# Nanobody side chains against an iron-molybdenum cofactor biosynthesis domain

The target is a dinitrogenase iron-molybdenum cofactor biosynthesis domain-containing protein, possibly just one domain of it. The site consists mainly of two helical stretches and the loops that follow them.

Target sequence: MRIAFASEDKMGLSGEVSAHFGRCPYYTFLEVEDGKVKKWEVLDNPYHGNHAPGKVPEFIHSCKADVIIAGGMGPRAIDFFDGFGIEAVTGAFGNIEDTLNAYLRGELRGAGGCHHDHPDSCGGH

Starting nanobody: QLQLVESGGGLVQAGGSMRLSCAASRNLAGFPVGWHRQAPGKQRELVAKIYKEDTQYADSVKGRFTISRDNTKNTVYLQMNSLKVEDTAVYYCAAFDVSTGRLYWGQGTQVTVSS

The two are predicted to dock like this:
């Protein structure tokens, strides 16, 4: 499984999650197998400062990510990730490794399904 | 603008095989296409996807299901082998128009796997 993090820096596992999926300067990609990080890489965001819909989601897809994790993203971005079949996770903040571990424990789940352990309960407020 | 029609579903015994087809009203080249399924009382889940040369599968079907496309027939297929009772669901084809951000769905086809 390959997980992309919107990132504020190039520090890898020690780095910080960015508040916005598409305005971040970097993306950190983690290859996860059996709950362990096998390798990681950091790429510049080629669309930093460019807000054309679909460009970032297509870029993340071209990087073969299964999941994108960020502080936030708008509903149109979520639609594009859904269209590419990428799980979009919002509400993440702080250290990348800690956020990864929260995600793997099921404590941080997709924006399309709400951030709860009962997806059926997300429809109302 | 884009119409999708699934076919090939039905009743099959566990261990059997089935091929689903998603026929499109126009060429699907350049469209991310996915097969989704929804079992009774469960959320819809992505099963397989294809975009350009890239294919990806849910862990629950990896090694058993194969997605493919034939652009000359405007059709995307899902070959399902070694079927299990838990594969019982309505299967939907979805195509995403990257240029407009619009996701198109078929009406679904029922797959029932009996023990």
């Amino acid at each position: 499984m390959r997980i992309a993090f919107a990132s504020e820096d190039k520090m890898g596992l020690s780095g910080e999650v960015s508040a916005h999926f598409g305005r971040c300067p970097y993306y950190t990609f983690l290859e996860v197998e059996d709950g362990k990080v096998k390798k990681w890489e950091v790429l510049d965001n080629p669309y930093h400062g460019n807000h054309a819909p679909g460009k970032v989601p297509e870029f993340i897809h071209s990087c073969k990510a299964d999941v994108i994790i960020a502080g936030g993203m708008g509903p149109r971005a979520i639609d594009f990730f859904d269209g590419f079949g990428i799980e979009a996770v919002t509400g993440a903040f702080g250290n990348i490794e800690d956020t990864l571990n929260a995600y793997l424990r099921g404590e941080l789940r997709g924006a399309g399904g709400c951030h709860h352990d009962h997806p059926d309960s997300c429809g109302g407020h | 603008q884009l119409q999708l029609v699934e076919s090939g579903g039905g009743l099959v015994q566990a261990g059997g095989s089935m091929r689903l087809s998603c026929a499109a009203s126009r060429n699907l080249a350049g469209f991310p296409v996915g097969w989704h399924r929804q079992a009774p009382g469960k959320q819809r889940e992505l099963v397989a996807k294809i975009y350009k040369e890239d294919t990806q599968y849910a862990d629950s079907v990896k090694g058993r299901f194969t997605i493919s496309r034939d652009n000359t027939k405007n059709t995307v297929y899902l070959q399902m082998n070694s079927l299990k009772v838990e594969d019982t669901a309505v299967y939907y084809c979805a195509a995403f128009d990257v240029s407009t951000g619009r996701l198109y769905w078929g009406q679904g086809t029922q797959v029932t796997v009996s023990s």

Numbering is sequential along each chain and follows no antibody scheme. All structures and binding effects here are computed, and none is measured.

In the starting model, nanobody Pro32 (CDR1), Tyr51 (CDR2) and Phe96 (CDR3) gather around target Phe84. Nanobody Lys49 hydrogen bonds to the nearby target backbone, and nanobody Asp54 forms a salt bridge with target Lys64. Every replacement is in the nanobody, and each mutant is built from and compared with the working design, meaning the best so far.

## CDR2 and the CDR3 edge

K49N with Y51G ranks far lower than the start. Lys49 had bonded to the backbone of target Phe84 and Gly85, while Tyr51 bonded to target Glu58 and lay against target His61 and Phe84. The mutant cannot be placed reliably, plausibly because asparagine has less reach and glycine has no side chain.

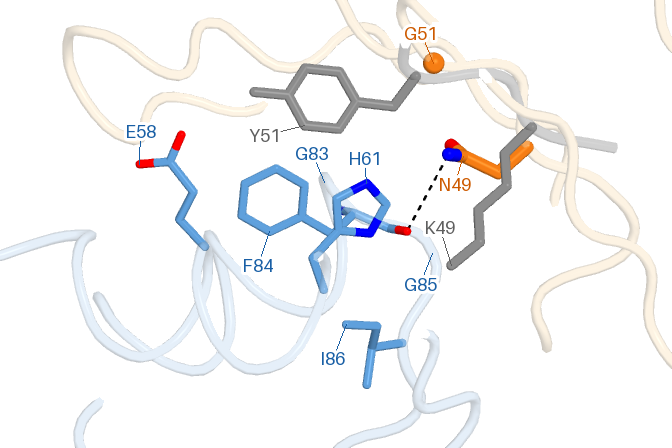
K49N and Y51G, with old side chains in gray, new in orange, and target residues including Glu58, His61 and Phe84 in blue. These views use one predicted model apiece and draw its polar contacts as dashes; the description keeps to bonds found in a majority of the models.

G101L is computed to be strongly unfavorable. Gly101 only grazes target Phe80, yet with leucine the docking becomes uncertain. The loop may need glycine's small size or backbone freedom.

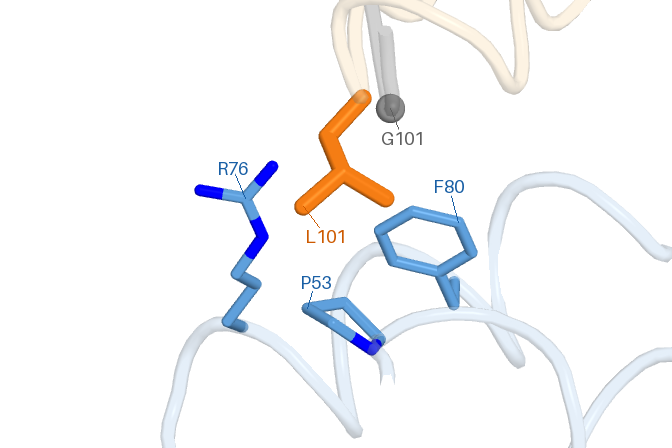
G101L overlaid on the earlier design's pose, near target Pro53, Arg76 and Phe80.

Y51E with D54T comes out far behind in the prediction. It removes both the tyrosine's contacts and the charge that paired with target Lys64, and no dependable complex emerges. A new carboxylate near target Glu58 may add repulsion.

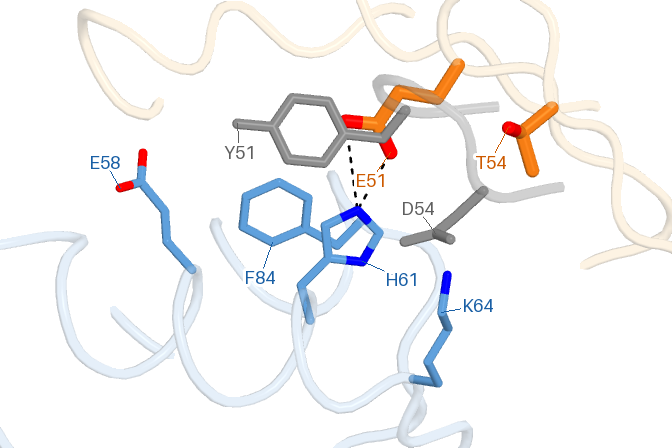
Y51E and D54T with target Glu58, His61, Lys64 and Phe84.

The mutant carrying Q56Y and V98W is a much poorer predicted binder. Gln56 had brushed target Asp66, and Val98 target Phe80 and Phe84. With large aromatics at both positions, the model finds no clear placement. Crowding is possible, but such light contacts do not identify the cause.

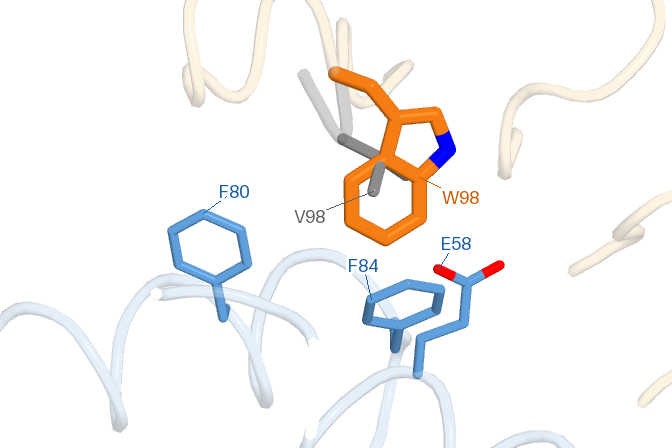
V98W superimposed on the earlier pose, beside target Glu58, Phe80 and Phe84.

## Around target Phe84

L28I with K49H ranks higher and becomes the working design. The nanobody repositions, and where lysine bonded to the backbone of target Phe84 and Gly85, histidine bonds to that of Gly83 and Phe84 and rests against Phe84 and Gly85. Nanobody position 28 makes no persistent contact before or after, but it could act through CDR1 shape, so neither replacement gets sole credit.

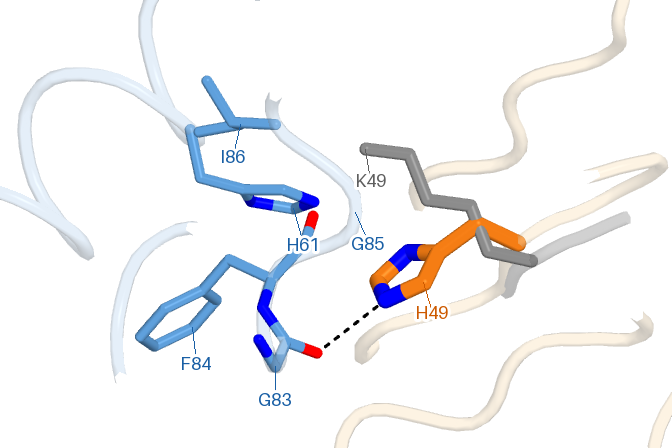
K49H beside target His61, Gly83, Phe84 and Gly85.

Y51S with V98M is computed to be highly unfavorable. In the working design, Tyr51 lies against target Glu58, His61 and Phe84, and Val98 also meets that phenylalanine. The mutant has no trustworthy binding mode, perhaps because serine's hydroxyl comes without tyrosine's reach or ring, although methionine may contribute.

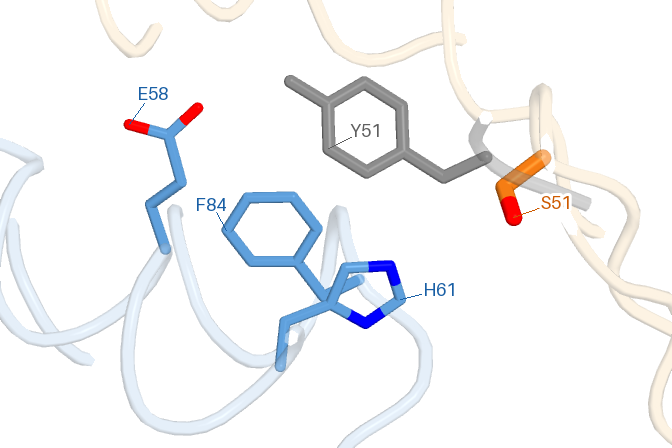
Y51S facing target Glu58, His61 and Phe84.

H49K with F96E ranks far lower. Histidine's contacts are given up along with Phe96, which covered target Asp79, Phe80, Gly83 and Phe84, and the docking is unresolved. Since the start accommodates lysine, the likelier problem is glutamate on a largely nonpolar patch bordered by an acid.

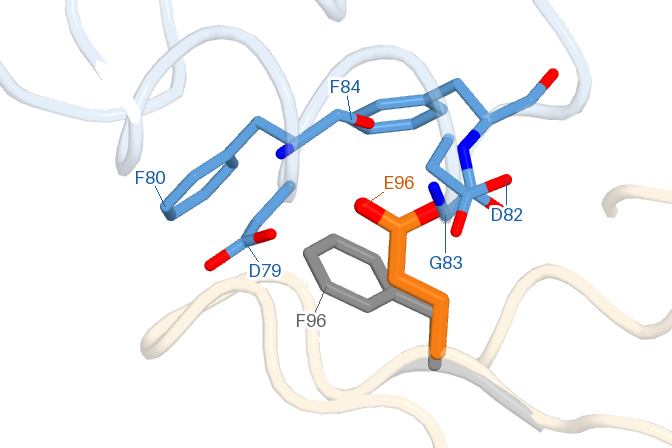
F96E laid onto the earlier pose, with target Asp79, Phe80, Gly83 and Phe84.

P32Q with G101I gives a much poorer predicted binder. Pro32 had leaned on target Phe84 and Gly101 had skimmed target Phe80, whereas the mutant has no well-defined position. Either a polar amide beside the aromatic ring or a branched side chain in CDR3 could be responsible.

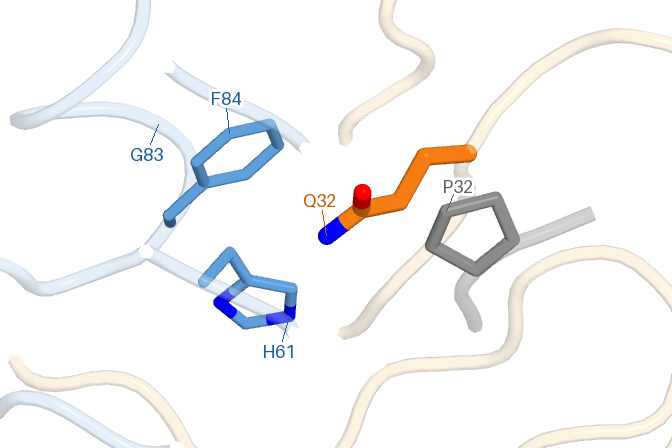
P32Q near target His61, Gly83 and Phe84.

H49Q with Y51F falls far behind in the prediction. The pair removes the histidine ring at the target backbone and the hydroxyl that bonded to target Glu58. No reliable complex remains to show which loss matters more.

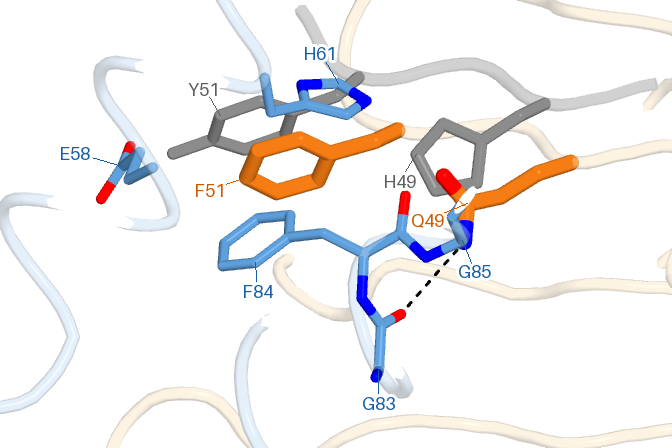
H49Q and Y51F with target Glu58, His61, Phe84 and Gly85.

F96I with T100D is computed to be very unfavorable. Phe96 had spread across the target's aromatic patch, while Thr100 only just reached target Arg76. The mutant's placement is uncertain. Isoleucine may be a poor substitute for a flat ring, though the aspartate's effect cannot be separated.

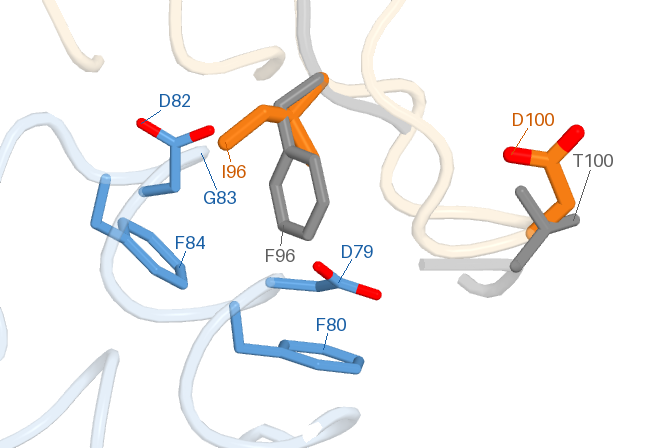
F96I and T100D overlaid on the earlier pose, with target Asp79, Phe80 and Phe84.

P32V with H49K comes out ahead in the prediction, and both are carried forward alongside L28I. Valine sits against target Phe84 as proline did. The restored lysine keeps the bond to the target Phe84 backbone and trades histidine's other contacts for packing and hydrogen bonding with target His61. Nanobody Phe96 loses touch with target Asp79. Valine may fit better or relax CDR1, but these paired replacements do not settle whether lysine or histidine is preferable.

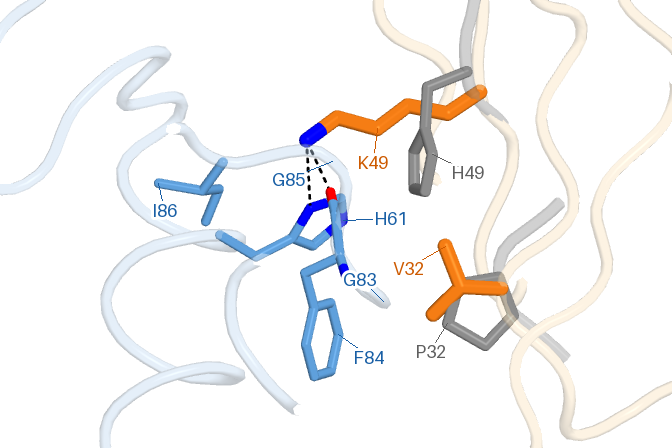
H49K and P32V around target His61, Gly83, Phe84 and Gly85.

## CDR2 opposite target Glu58

Y51F alone ranks far lower than this working design. The ring still lies against target Glu58, His61 and Phe84, but the hydrogen bond to Glu58 disappears. Because only the hydroxyl is removed, this is good evidence that the bond matters to predicted binding.

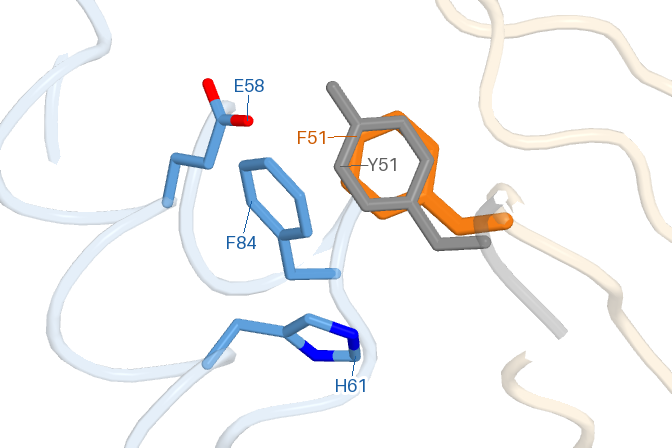
Y51F against target Glu58, His61 and Phe84.

Y51E alone is a much poorer predicted binder. Glutamate touches and bonds to target His61, but loses tyrosine's contacts with target Glu58 and Phe84. The nanobody moves, bringing its Leu103 against target Gly83, while its Lys49 loses packing with target His61 and its Lys52 loses a salt bridge to target Glu58. Repulsion between the glutamates may compound the missing ring.

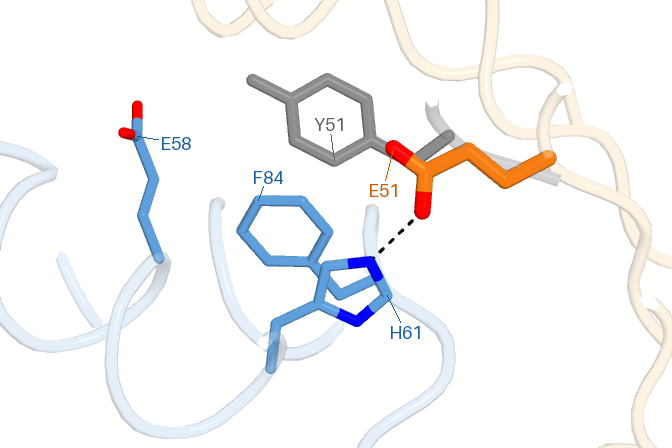
Y51E with target Glu58, His61 and Phe84.

## The CDR3 tip

T100A is computed to be favorable and joins the working design. Neither threonine nor alanine holds a lasting target contact in this background, so the contacts do not explain the gain.

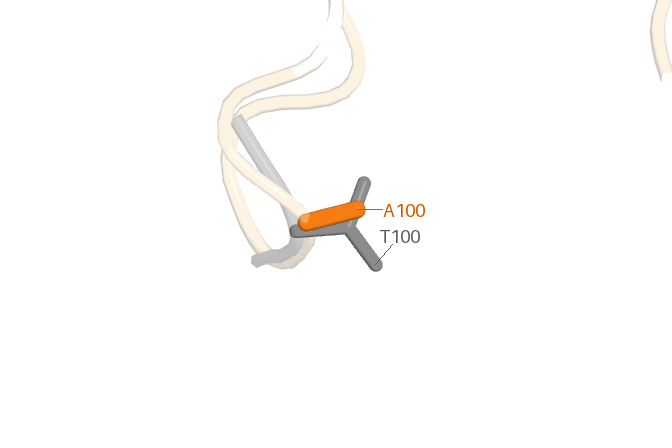
T100A, with no target residue close enough to be drawn.

G101W comes out far behind in the prediction. Glycine's glancing contact with target Phe80 gives way to a complex that cannot be modelled with confidence, again suggesting that the loop tolerates bulk poorly here.

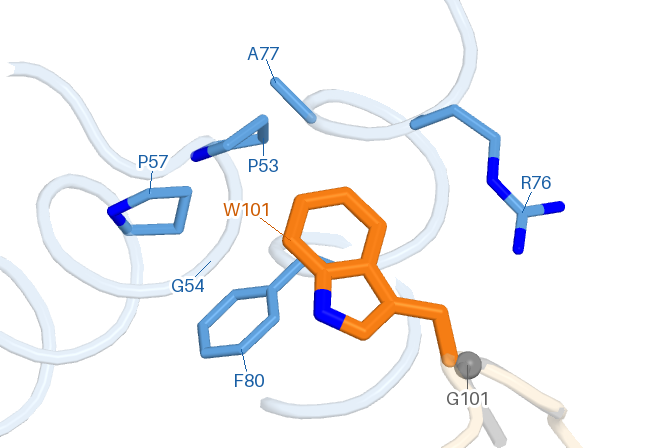
G101W near target Pro53, Pro57, Arg76 and Phe80.

G101Y ranks much lower. Where glycine hardly met the target, tyrosine bonds to the backbone of target Arg76 and lies along Arg76, Asp79 and Phe80. These contacts come with a changed docking position, so the cost of accommodating the side chain may outweigh what it adds.

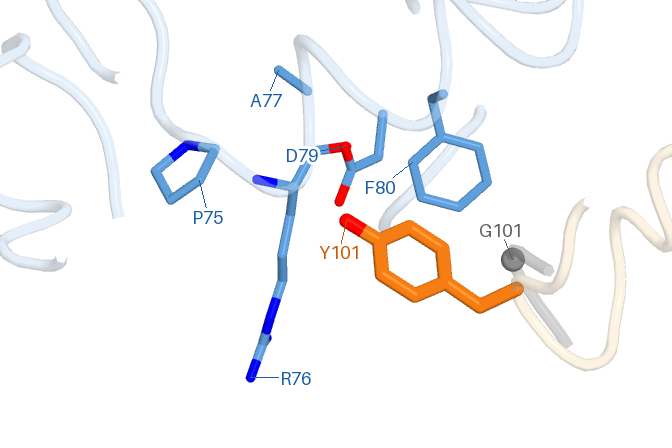
G101Y beside target Arg76, Asp79 and Phe80.

## CDR2 and the base of CDR3

Y51E with L103Q is computed to be strongly unfavorable. Glutamate again retains only target His61 among tyrosine's partners. In the rearranged complex, Gln103 bonds to the backbone of target Gly83, a residue leucine merely brushed, and nanobody Val98 meets target Glu58. These additions apparently cannot compensate, as nanobody Lys49 also lets go of target His61, and Lys52 of target Glu58.

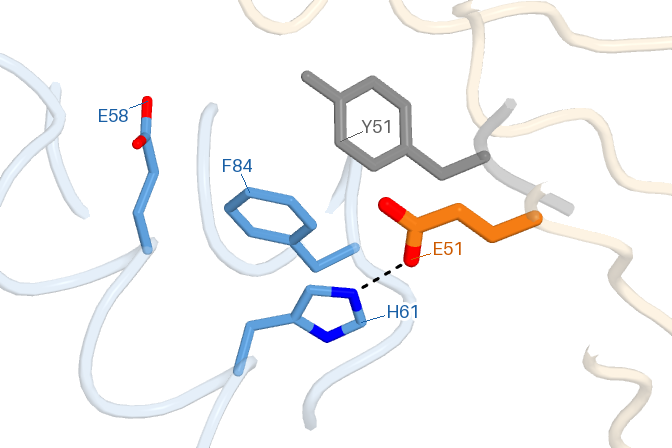
Y51E alongside target Glu58, His61 and Phe84.

Q56Y with L103Q is a far poorer predicted binder. In the working design, Gln56 bonds to the backbone of target His61 and rests against target Lys64. Tyrosine keeps neither contact, and nanobody Lys49 and Asp54 also lose their bonds to target His61. Gln103 only grazes target Gly83. The losses suggest a disrupted CDR2 network, although neither replacement is tested alone.

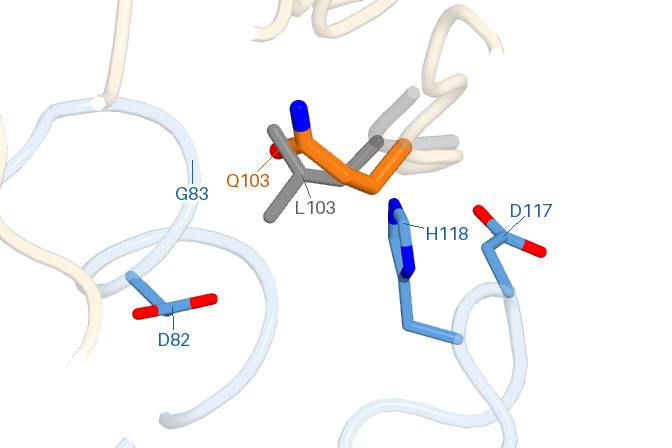
L103Q near target Asp82, Gly83, Asp117 and His118.

## What this target wants from a binder

The best design of the series carries L28I, P32V and T100A, with lysine back at position 49. It ranks far higher than the start, and its interface is predicted with confidence.

Final nanobody: QLQLVESGGGLVQAGGSMRLSCAASRNIAGFVVGWHRQAPGKQRELVAKIYKEDTQYADSVKGRFTISRDNTKNTVYLQMNSLKVEDTAVYYCAAFDVSAGRLYWGQGTQVTVSS

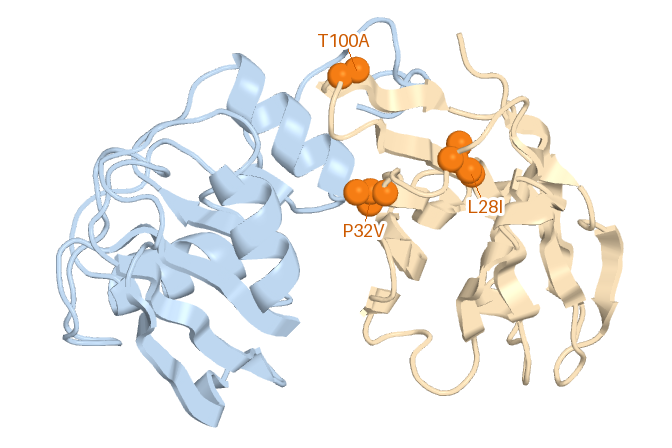
The whole final complex, with the target in pale blue, the nanobody in pale orange and side chains that differ from the start as orange spheres.

The predictions favor a nonpolar cluster around target Phe84, supplied by nanobody Val32, Tyr51, Phe96 and Val98. Tyrosine at 51 is the clearest requirement, pairing a ring for packing with a hydroxyl for target Glu58. Phenylalanine at 96 and compact nonpolar residues at 32 and 98 also look preferable, though that evidence comes from paired replacements.

Beside this cluster, the predictions favor a polar CDR2. Position 49 suits lysine or histidine, either of which can donate a hydrogen bond to the target backbone. Nanobody Lys52 complements target Glu58, while nanobody Asp54 and Gln56 engage target His61 and Lys64.

In CDR3, the models prefer alanine over threonine at 100 and keep glycine at 101. They argue against bulk at 101 and an acid at 51, and less directly against an acid at 96 or large aromatics at 56 and 98.